The target is an HTH marR-type domain-containing protein from Actinomycetes.

Target sequence: MLTSHGLQRMTARVLATLLCTEQRAMTASELADRLQASSGAISGAVKMLTSVGLVERVPVPASRRDHYRLRDDAWATLYTAQNDVIGAMQAAADDAIAVTGRDSTAGQRLTQMRDFYAFLMEELPALLDRWRQIDTRRSRSEPGHTYSRSSGTSGKNRR

Starting minibinder sequence: MSKKEKEYLLLKAKEQYEFFSQVADAIYDELIFQGKSKKKAQEASDLFYNRFAPIILLAYNFLKN

Computed backbone of the complex, before any changes:
């Protein structure tokens, strides 16, 4: 519990630092100095963030040290990870509805919750595609052809 | 759904909510360290929190009961 909580907090601090930094990428030593943390704590946090696809190791010319940065698609990864939990909650709601009955007050609340999650999960891919288009324009990545990538979100207007 | 599966999902929802809340707090602290105003730091923290935490909090509160 204490060990798990400590890793979670350091992981959150490293993620926030990489999200907010003006540097293109940071070494584990830079992260340790910035966060006043041990090299072991930074290594654990960076390993966790890399394993879940939020952070990537990048080469930096003239340096033999590994540098780390937030992946370009990290926002989509964060949202997708949240949706795995939402999907599990949707399944749990279905089970609870079967036990409590659809006509009960609890069953009605569970049905509304399940329907909201189902709606959100159905709309999520198009929302994430549109967000990546907006975010790419703001982040000043390679200008030019960012706008020509209009694939995927074509006109799924349900209204 | 078994009791074990419900307990596992509740734990996962609580952990994710706590993690995203900690990220939002760390965003505030990082922006203050960078010299941003409290207003801008709070706005960025709130934006992150409002994007990721509310659905997990709803699920956690539902499962806790």

Every structure and every effect on binding described here comes from computation, not experiment.

The first candidate swaps binder Phe52 to Leu and Phe62 to Val, both in the second helix. Phe52 rests against the target's Trp75, Leu78 and Gln82, and Phe62 against its Leu110 and Met113. If these swaps are applied, binding is predicted to go down. The model cannot place this candidate reliably, but smaller side chains may underfill both patches. The starting design stays the baseline.

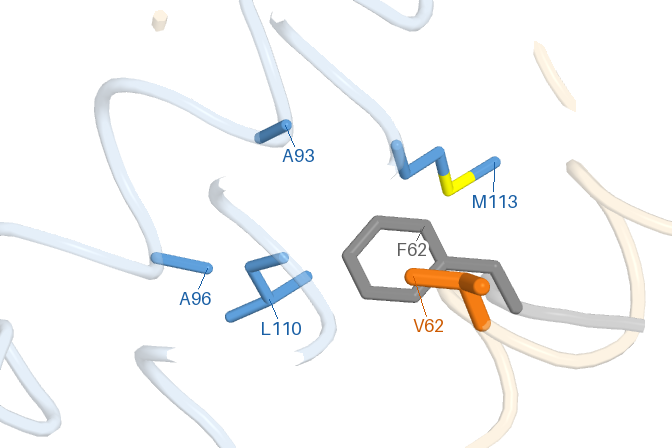
Phe62 to Val, overlaid on the baseline pose near target Ala93, Ala96, Leu110 and Met113, with the old side chain gray, the new one orange and target residues blue. Throughout, dashed lines are the polar contacts of just the one model drawn; the description keeps to bonds found in a majority of the models.

In the binder's first helix, the next candidate combines Ala13 to Leu with Leu31 to Glu. Ala13 grazes target Val85, and Leu31 sits against target Cys20. Carrying both, the binder forms a weaker predicted interaction than the baseline. Its pose is uncertain; crowding at 13 or a charge on a nonpolar patch at 31 could be responsible.

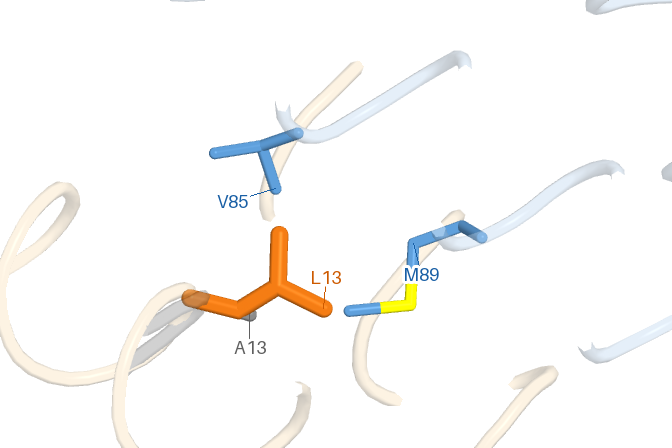
Ala13 to Leu, overlaid on the baseline pose beside target Val85 and Met89.

Phe20 to Asn and Ile27 to Val change residues that cover target Leu78 and target Ala16, Leu19 and Cys20, respectively. Together they are expected to yield a looser binder. No dependable pose emerges, though both swaps remove hydrophobic surface, a plausible cost.

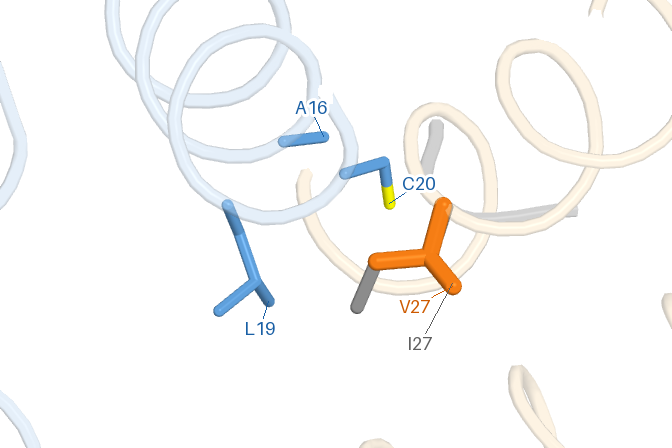
Ile27 to Val, overlaid on the baseline pose with target Ala16, Leu19 and Cys20.

Ile27 to Val now comes with Leu31 to Tyr, altering two binder residues that meet at target Cys20. The predicted affinity trails that of the baseline. Without a trustworthy pose, we can only guess that a shorter side chain next to a bulkier one fits this patch poorly.

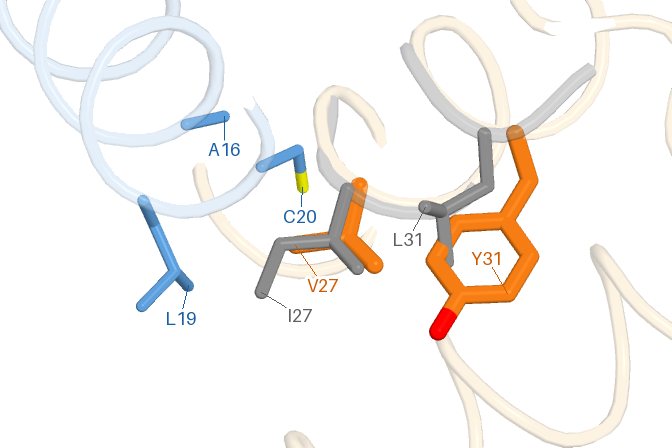
Ile27 to Val and Leu31 to Tyr near target Ala16, Leu19 and Cys20.

Next come Phe19 to Leu, Glu30 to Lys and Gln34 to Leu. Phe19 nestles among target Gln8, Thr11, Ala12 and Leu15, Glu30 forms a salt bridge with target Arg34, and binder Gln34 hydrogen-bonds to the backbone of target Cys20. This form is predicted to grip less tightly. Its contacts are unresolved, but lysine could repel the arginine, and a leucine side chain cannot hydrogen-bond.

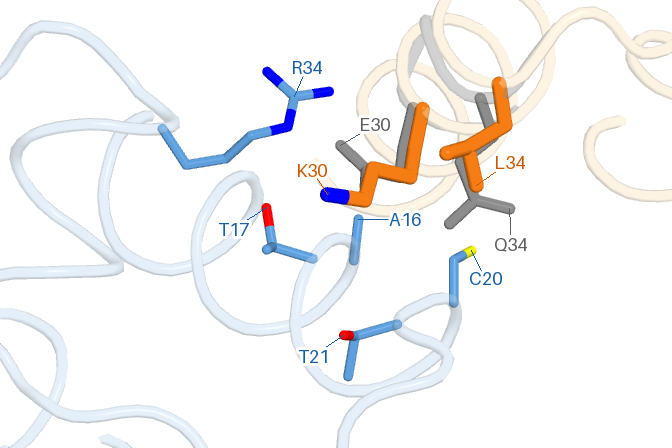
Glu30 to Lys and Gln34 to Leu, overlaid on the baseline pose near target Thr17, Cys20 and Arg34.

Back on the second helix, Phe48 to Leu, Ala59 to Val and Phe62 to Trp replace the partners of target Trp75, Met89, and Leu110 and Met113, in that order. With these swaps, the modelled grip is worse. The placement is too doubtful to show whether lost bulk at 48 or added bulk elsewhere matters more.

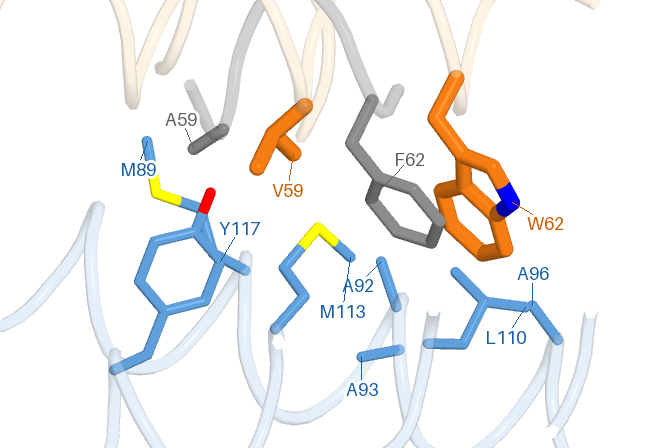
Phe62 to Trp and Ala59 to Val among target Met89, Leu110, Met113 and Tyr117.

Another candidate pairs Phe20 to Ser with Phe33 to Gln, replacing rings that lie on target Leu78 and Arg34. If both are applied, computed binding goes down. There is no firm pose to inspect, but, as with asparagine, a small polar residue at 20 may be a poor partner for the target's leucine.

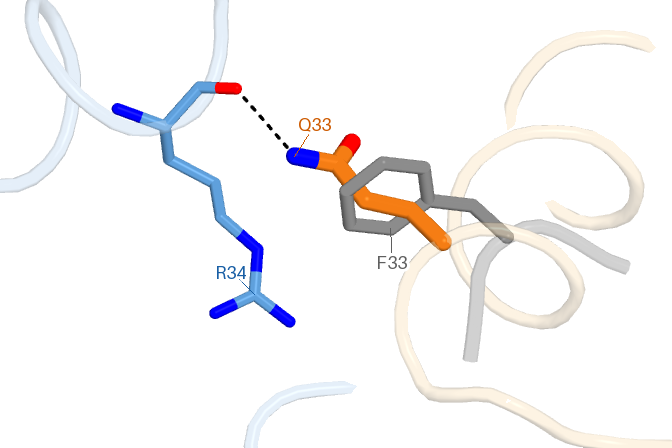
Phe33 to Gln beside target Arg34.

Glu15 to Asn, Lys40 to Tyr and Ile56 to Pro arrive together. The backbone of Glu15 hydrogen-bonds to target Gln8, Lys40 has no lasting contact, and Ile56 presses on target Gln82. Carrying these swaps, the binder forms a far stronger predicted interaction and becomes the baseline.

Asn15 and Pro56 only brush those partners, and Tyr40 stays clear. Elsewhere, binder Gln22 gains a hydrogen bond to target Gln8, while binder Ile55 loses target Leu120. The helices may settle more comfortably, but the contacts do not explain so large a gain or single out one swap.

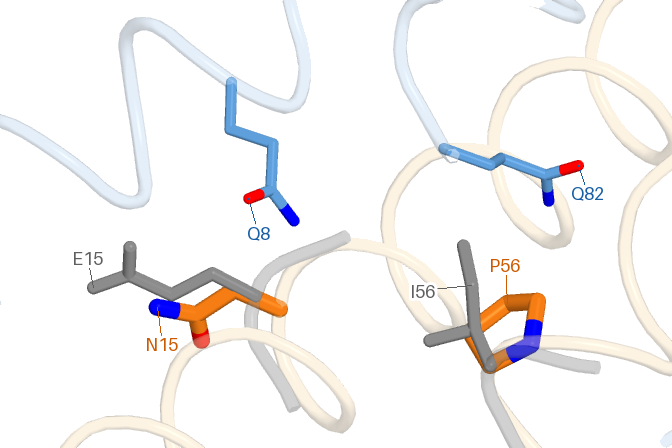
Glu15 to Asn and Ile56 to Pro with target Gln8 and Gln82.

The following candidate carries Glu18 to Lys, Phe33 to Tyr and Leu47 to Ile. Glu18 skims target Gln8, Phe33 leans on target Arg34, and Leu47 has no regular partner. The set yields a binder predicted to be about equivalent to the baseline, so it is not kept. Lys18 hydrogen-bonds to target His5 and Tyr33 preserves the arginine contact. The new bond may add little because water competes for it.

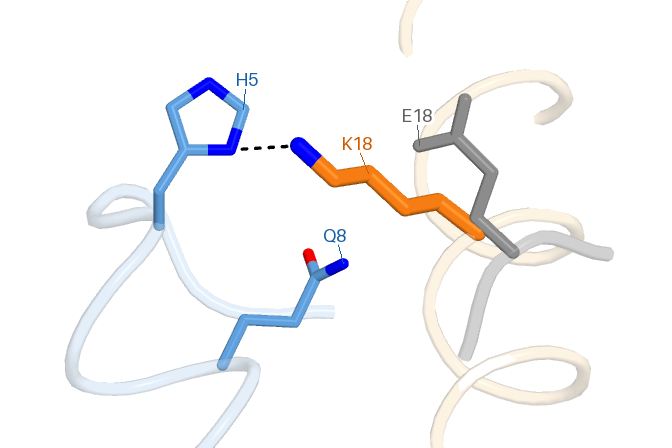
Glu18 to Lys near target His5 and Gln8.

Now take Leu9 to Ile, Phe19 to Ser and Asn50 to Tyr. Leu9 meets target Ala88, Phe19 fills its niche by target Ala12 and Leu15, and Asn50 is off the interface. The computed affinity trails the baseline's by a wide margin. Ile9 keeps its partner and Tyr50 finds none. Ser19 trades the ring's contacts for target Leu7, bonding to its backbone, and binder Gln22 loses its bond to target Gln8. The missing ring is the likeliest cause, though it is not tested alone.

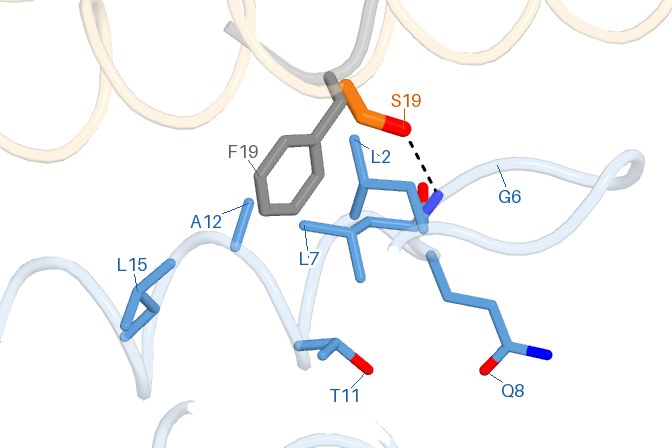
Phe19 to Ser among target Leu7, Gln8, Thr11, Ala12 and Leu15.

Leu10 to Thr changes a residue with no stable target contact, and the accompanying Phe33 to Lys changes the ring on target Arg34. This form is predicted to grip more tightly and becomes the baseline. Lys33 still lies along the arginine and adds a hydrogen bond to its backbone, which may help despite their like charges. Binder Leu9 also gains target Asp84 and Leu63 gains target Ala88, while Met1 loses contacts. Either swap could contribute.

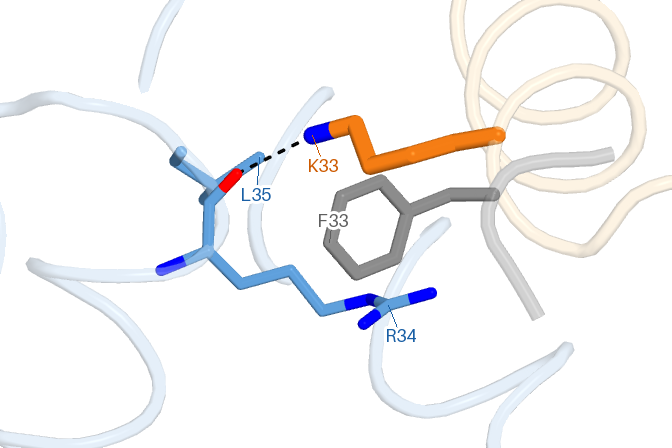
Phe33 to Lys beside target Arg34 and Leu35.

Asn15 to Gln, Phe20 to Trp and Glu30 to Leu all fall in the first helix. Asn15 just reaches target Gln8, Phe20 contacts target Leu78 and Gln82, and Glu30 spans target Thr17, Cys20 and Arg34. With these swaps, the binder is expected to grip far worse. No reliable pose results, but leucine cannot keep the salt bridge, and tryptophan may be too large.

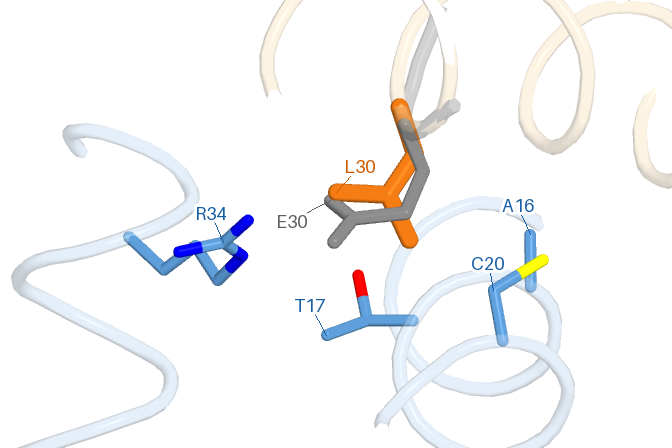
Glu30 to Leu, overlaid on the baseline pose near target Ala16, Thr17, Cys20 and Arg34.

A single swap, Leu9 to Tyr, alters the residue lying over target Asp84 and Ala88. If it is applied, predicted binding goes up, and it joins the baseline. Tyr9 keeps the same partners, so its broad ring may simply cover them better. The backbone of binder Met1 also regains a hydrogen bond to target Asp95, while that of Phe52 loses one to target Gln82.

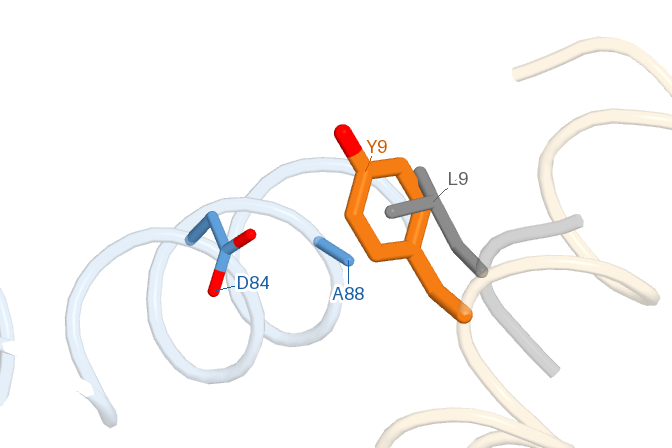
Leu9 to Tyr with target Asp84 and Ala88.

One helical turn along is Lys12 to Gly. The lysine lies against target Asp84 and Val85, forming a salt bridge with the aspartate. Carrying glycine, the binder forms a far weaker predicted interaction. Gly12 makes no lasting contact, and binder Tyr9 slips off target Asp84. Losing the charge pair and packing probably hurts, and glycine may also destabilize the helix.

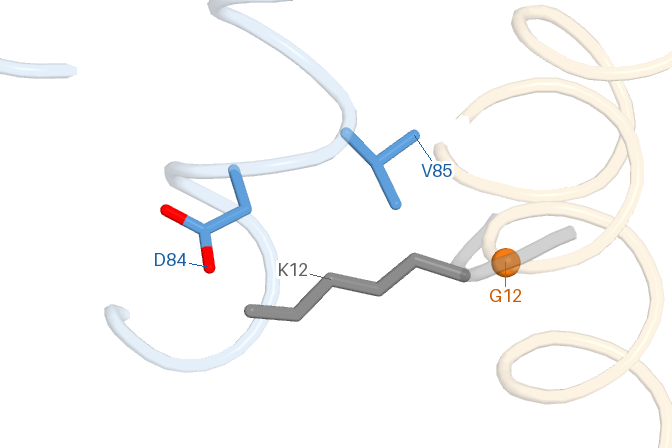
Lys12 to Gly near target Asp84 and Val85.

The next candidate combines Phe20 to Gly, Ile27 to Phe and Asp29 to Glu. Phe20 touches target Leu78 and Gln82, Ile27 touches target Ala16 and Cys20, and Asp29 has no consistent partner. The swaps yield a much looser binder in the model. Gly20 and Glu29 hold no contact, and Phe27 keeps only target Cys20. Lost packing at both 20 and 27 is a reasonable explanation.

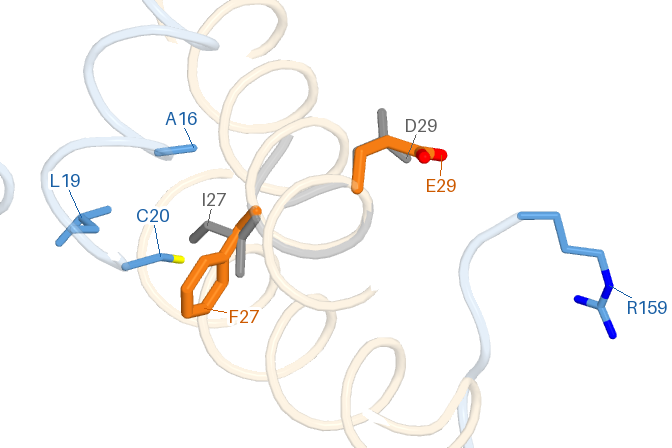
Ile27 to Phe and Asp29 to Glu with target Ala16, Leu19, Cys20 and Arg159.

Phe19 to Gln and Ile55 to Trp change the ring by target Ala12 and Leu15 and the side chain on target Gln82 and Ile86. The predicted affinity falls far below the baseline's. Trp55 extends to target Phe116, Tyr117 and Leu120, but Gln19 merely grazes target Gln8, and binder Gln22 again loses its bond there. Apparently the extra reach cannot make up for Phe19, although tryptophan could carry its own cost.

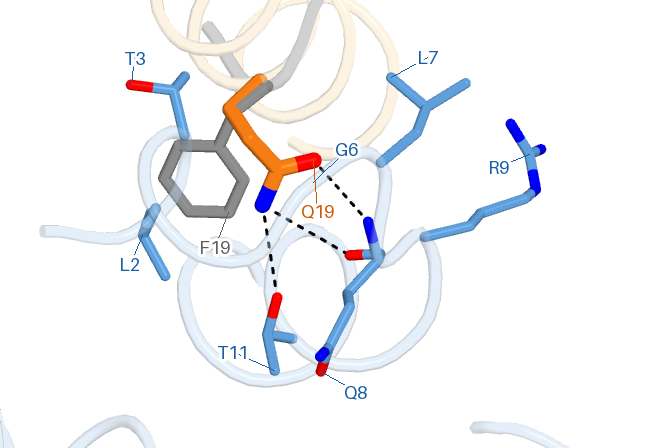
Phe19 to Gln near target Leu7, Gln8, Arg9 and Thr11.

Pro56 to Ala changes a second-helix residue in light contact with target Gln82. The alanine form is predicted to grip about as tightly, so proline stays. Ala56 makes the same glancing contact, suggesting that proline's ring is not essential here.

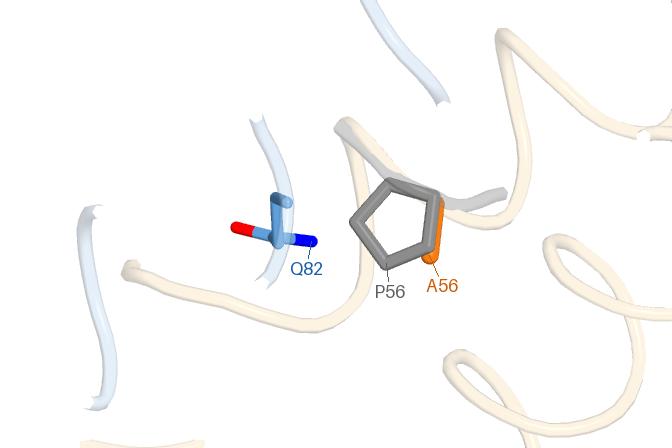
Pro56 to Ala beside target Gln82.

The best design overall carries Leu9 to Tyr, Leu10 to Thr, Glu15 to Asn, Phe33 to Lys, Lys40 to Tyr and Ile56 to Pro, and is predicted to bind far better than the start.

Final sequence: MSKKEKEYYTLKAKNQYEFFSQVADAIYDELIKQGKSKKYAQEASDLFYNRFAPIPLLAYNFLKN

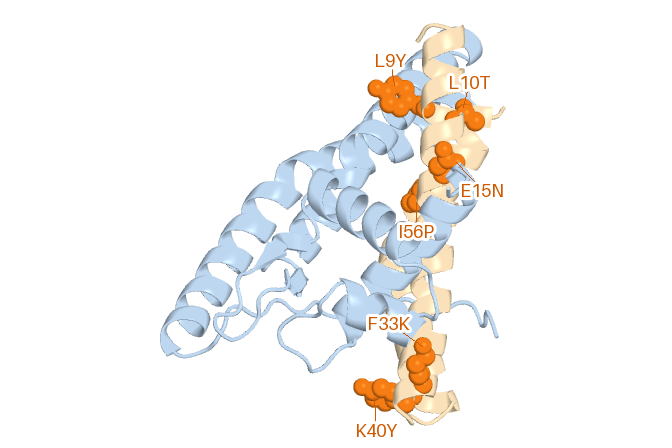
The final complex, with the target pale blue, the binder pale orange and side chains that differ from the start as orange spheres.

Against this target, the predictions favor a hydrophobic face spread over two helices. On the first, Phe19 sits by target Ala12 and Leu15, Phe20 covers target Leu78, and Ile27 and Leu31 meet target Cys20. On the second, Phe48 and Phe52 meet target Trp75, while Ala59 and Phe62 lie around target Met89. Every candidate altering these positions fares worse, though always with several swaps at once.

Around that face, the clearest evidence supports tyrosine over leucine at 9 and keeping Lys12 opposite target Asp84. Combined swaps also point to Glu30 and Lys33 as partners for target Arg34, and either proline or alanine serves at 56. The predictions argue against small or polar replacements for the rings at 19 and 20, against breaking either salt bridge, and against assuming that a new contact will pay for a lost one.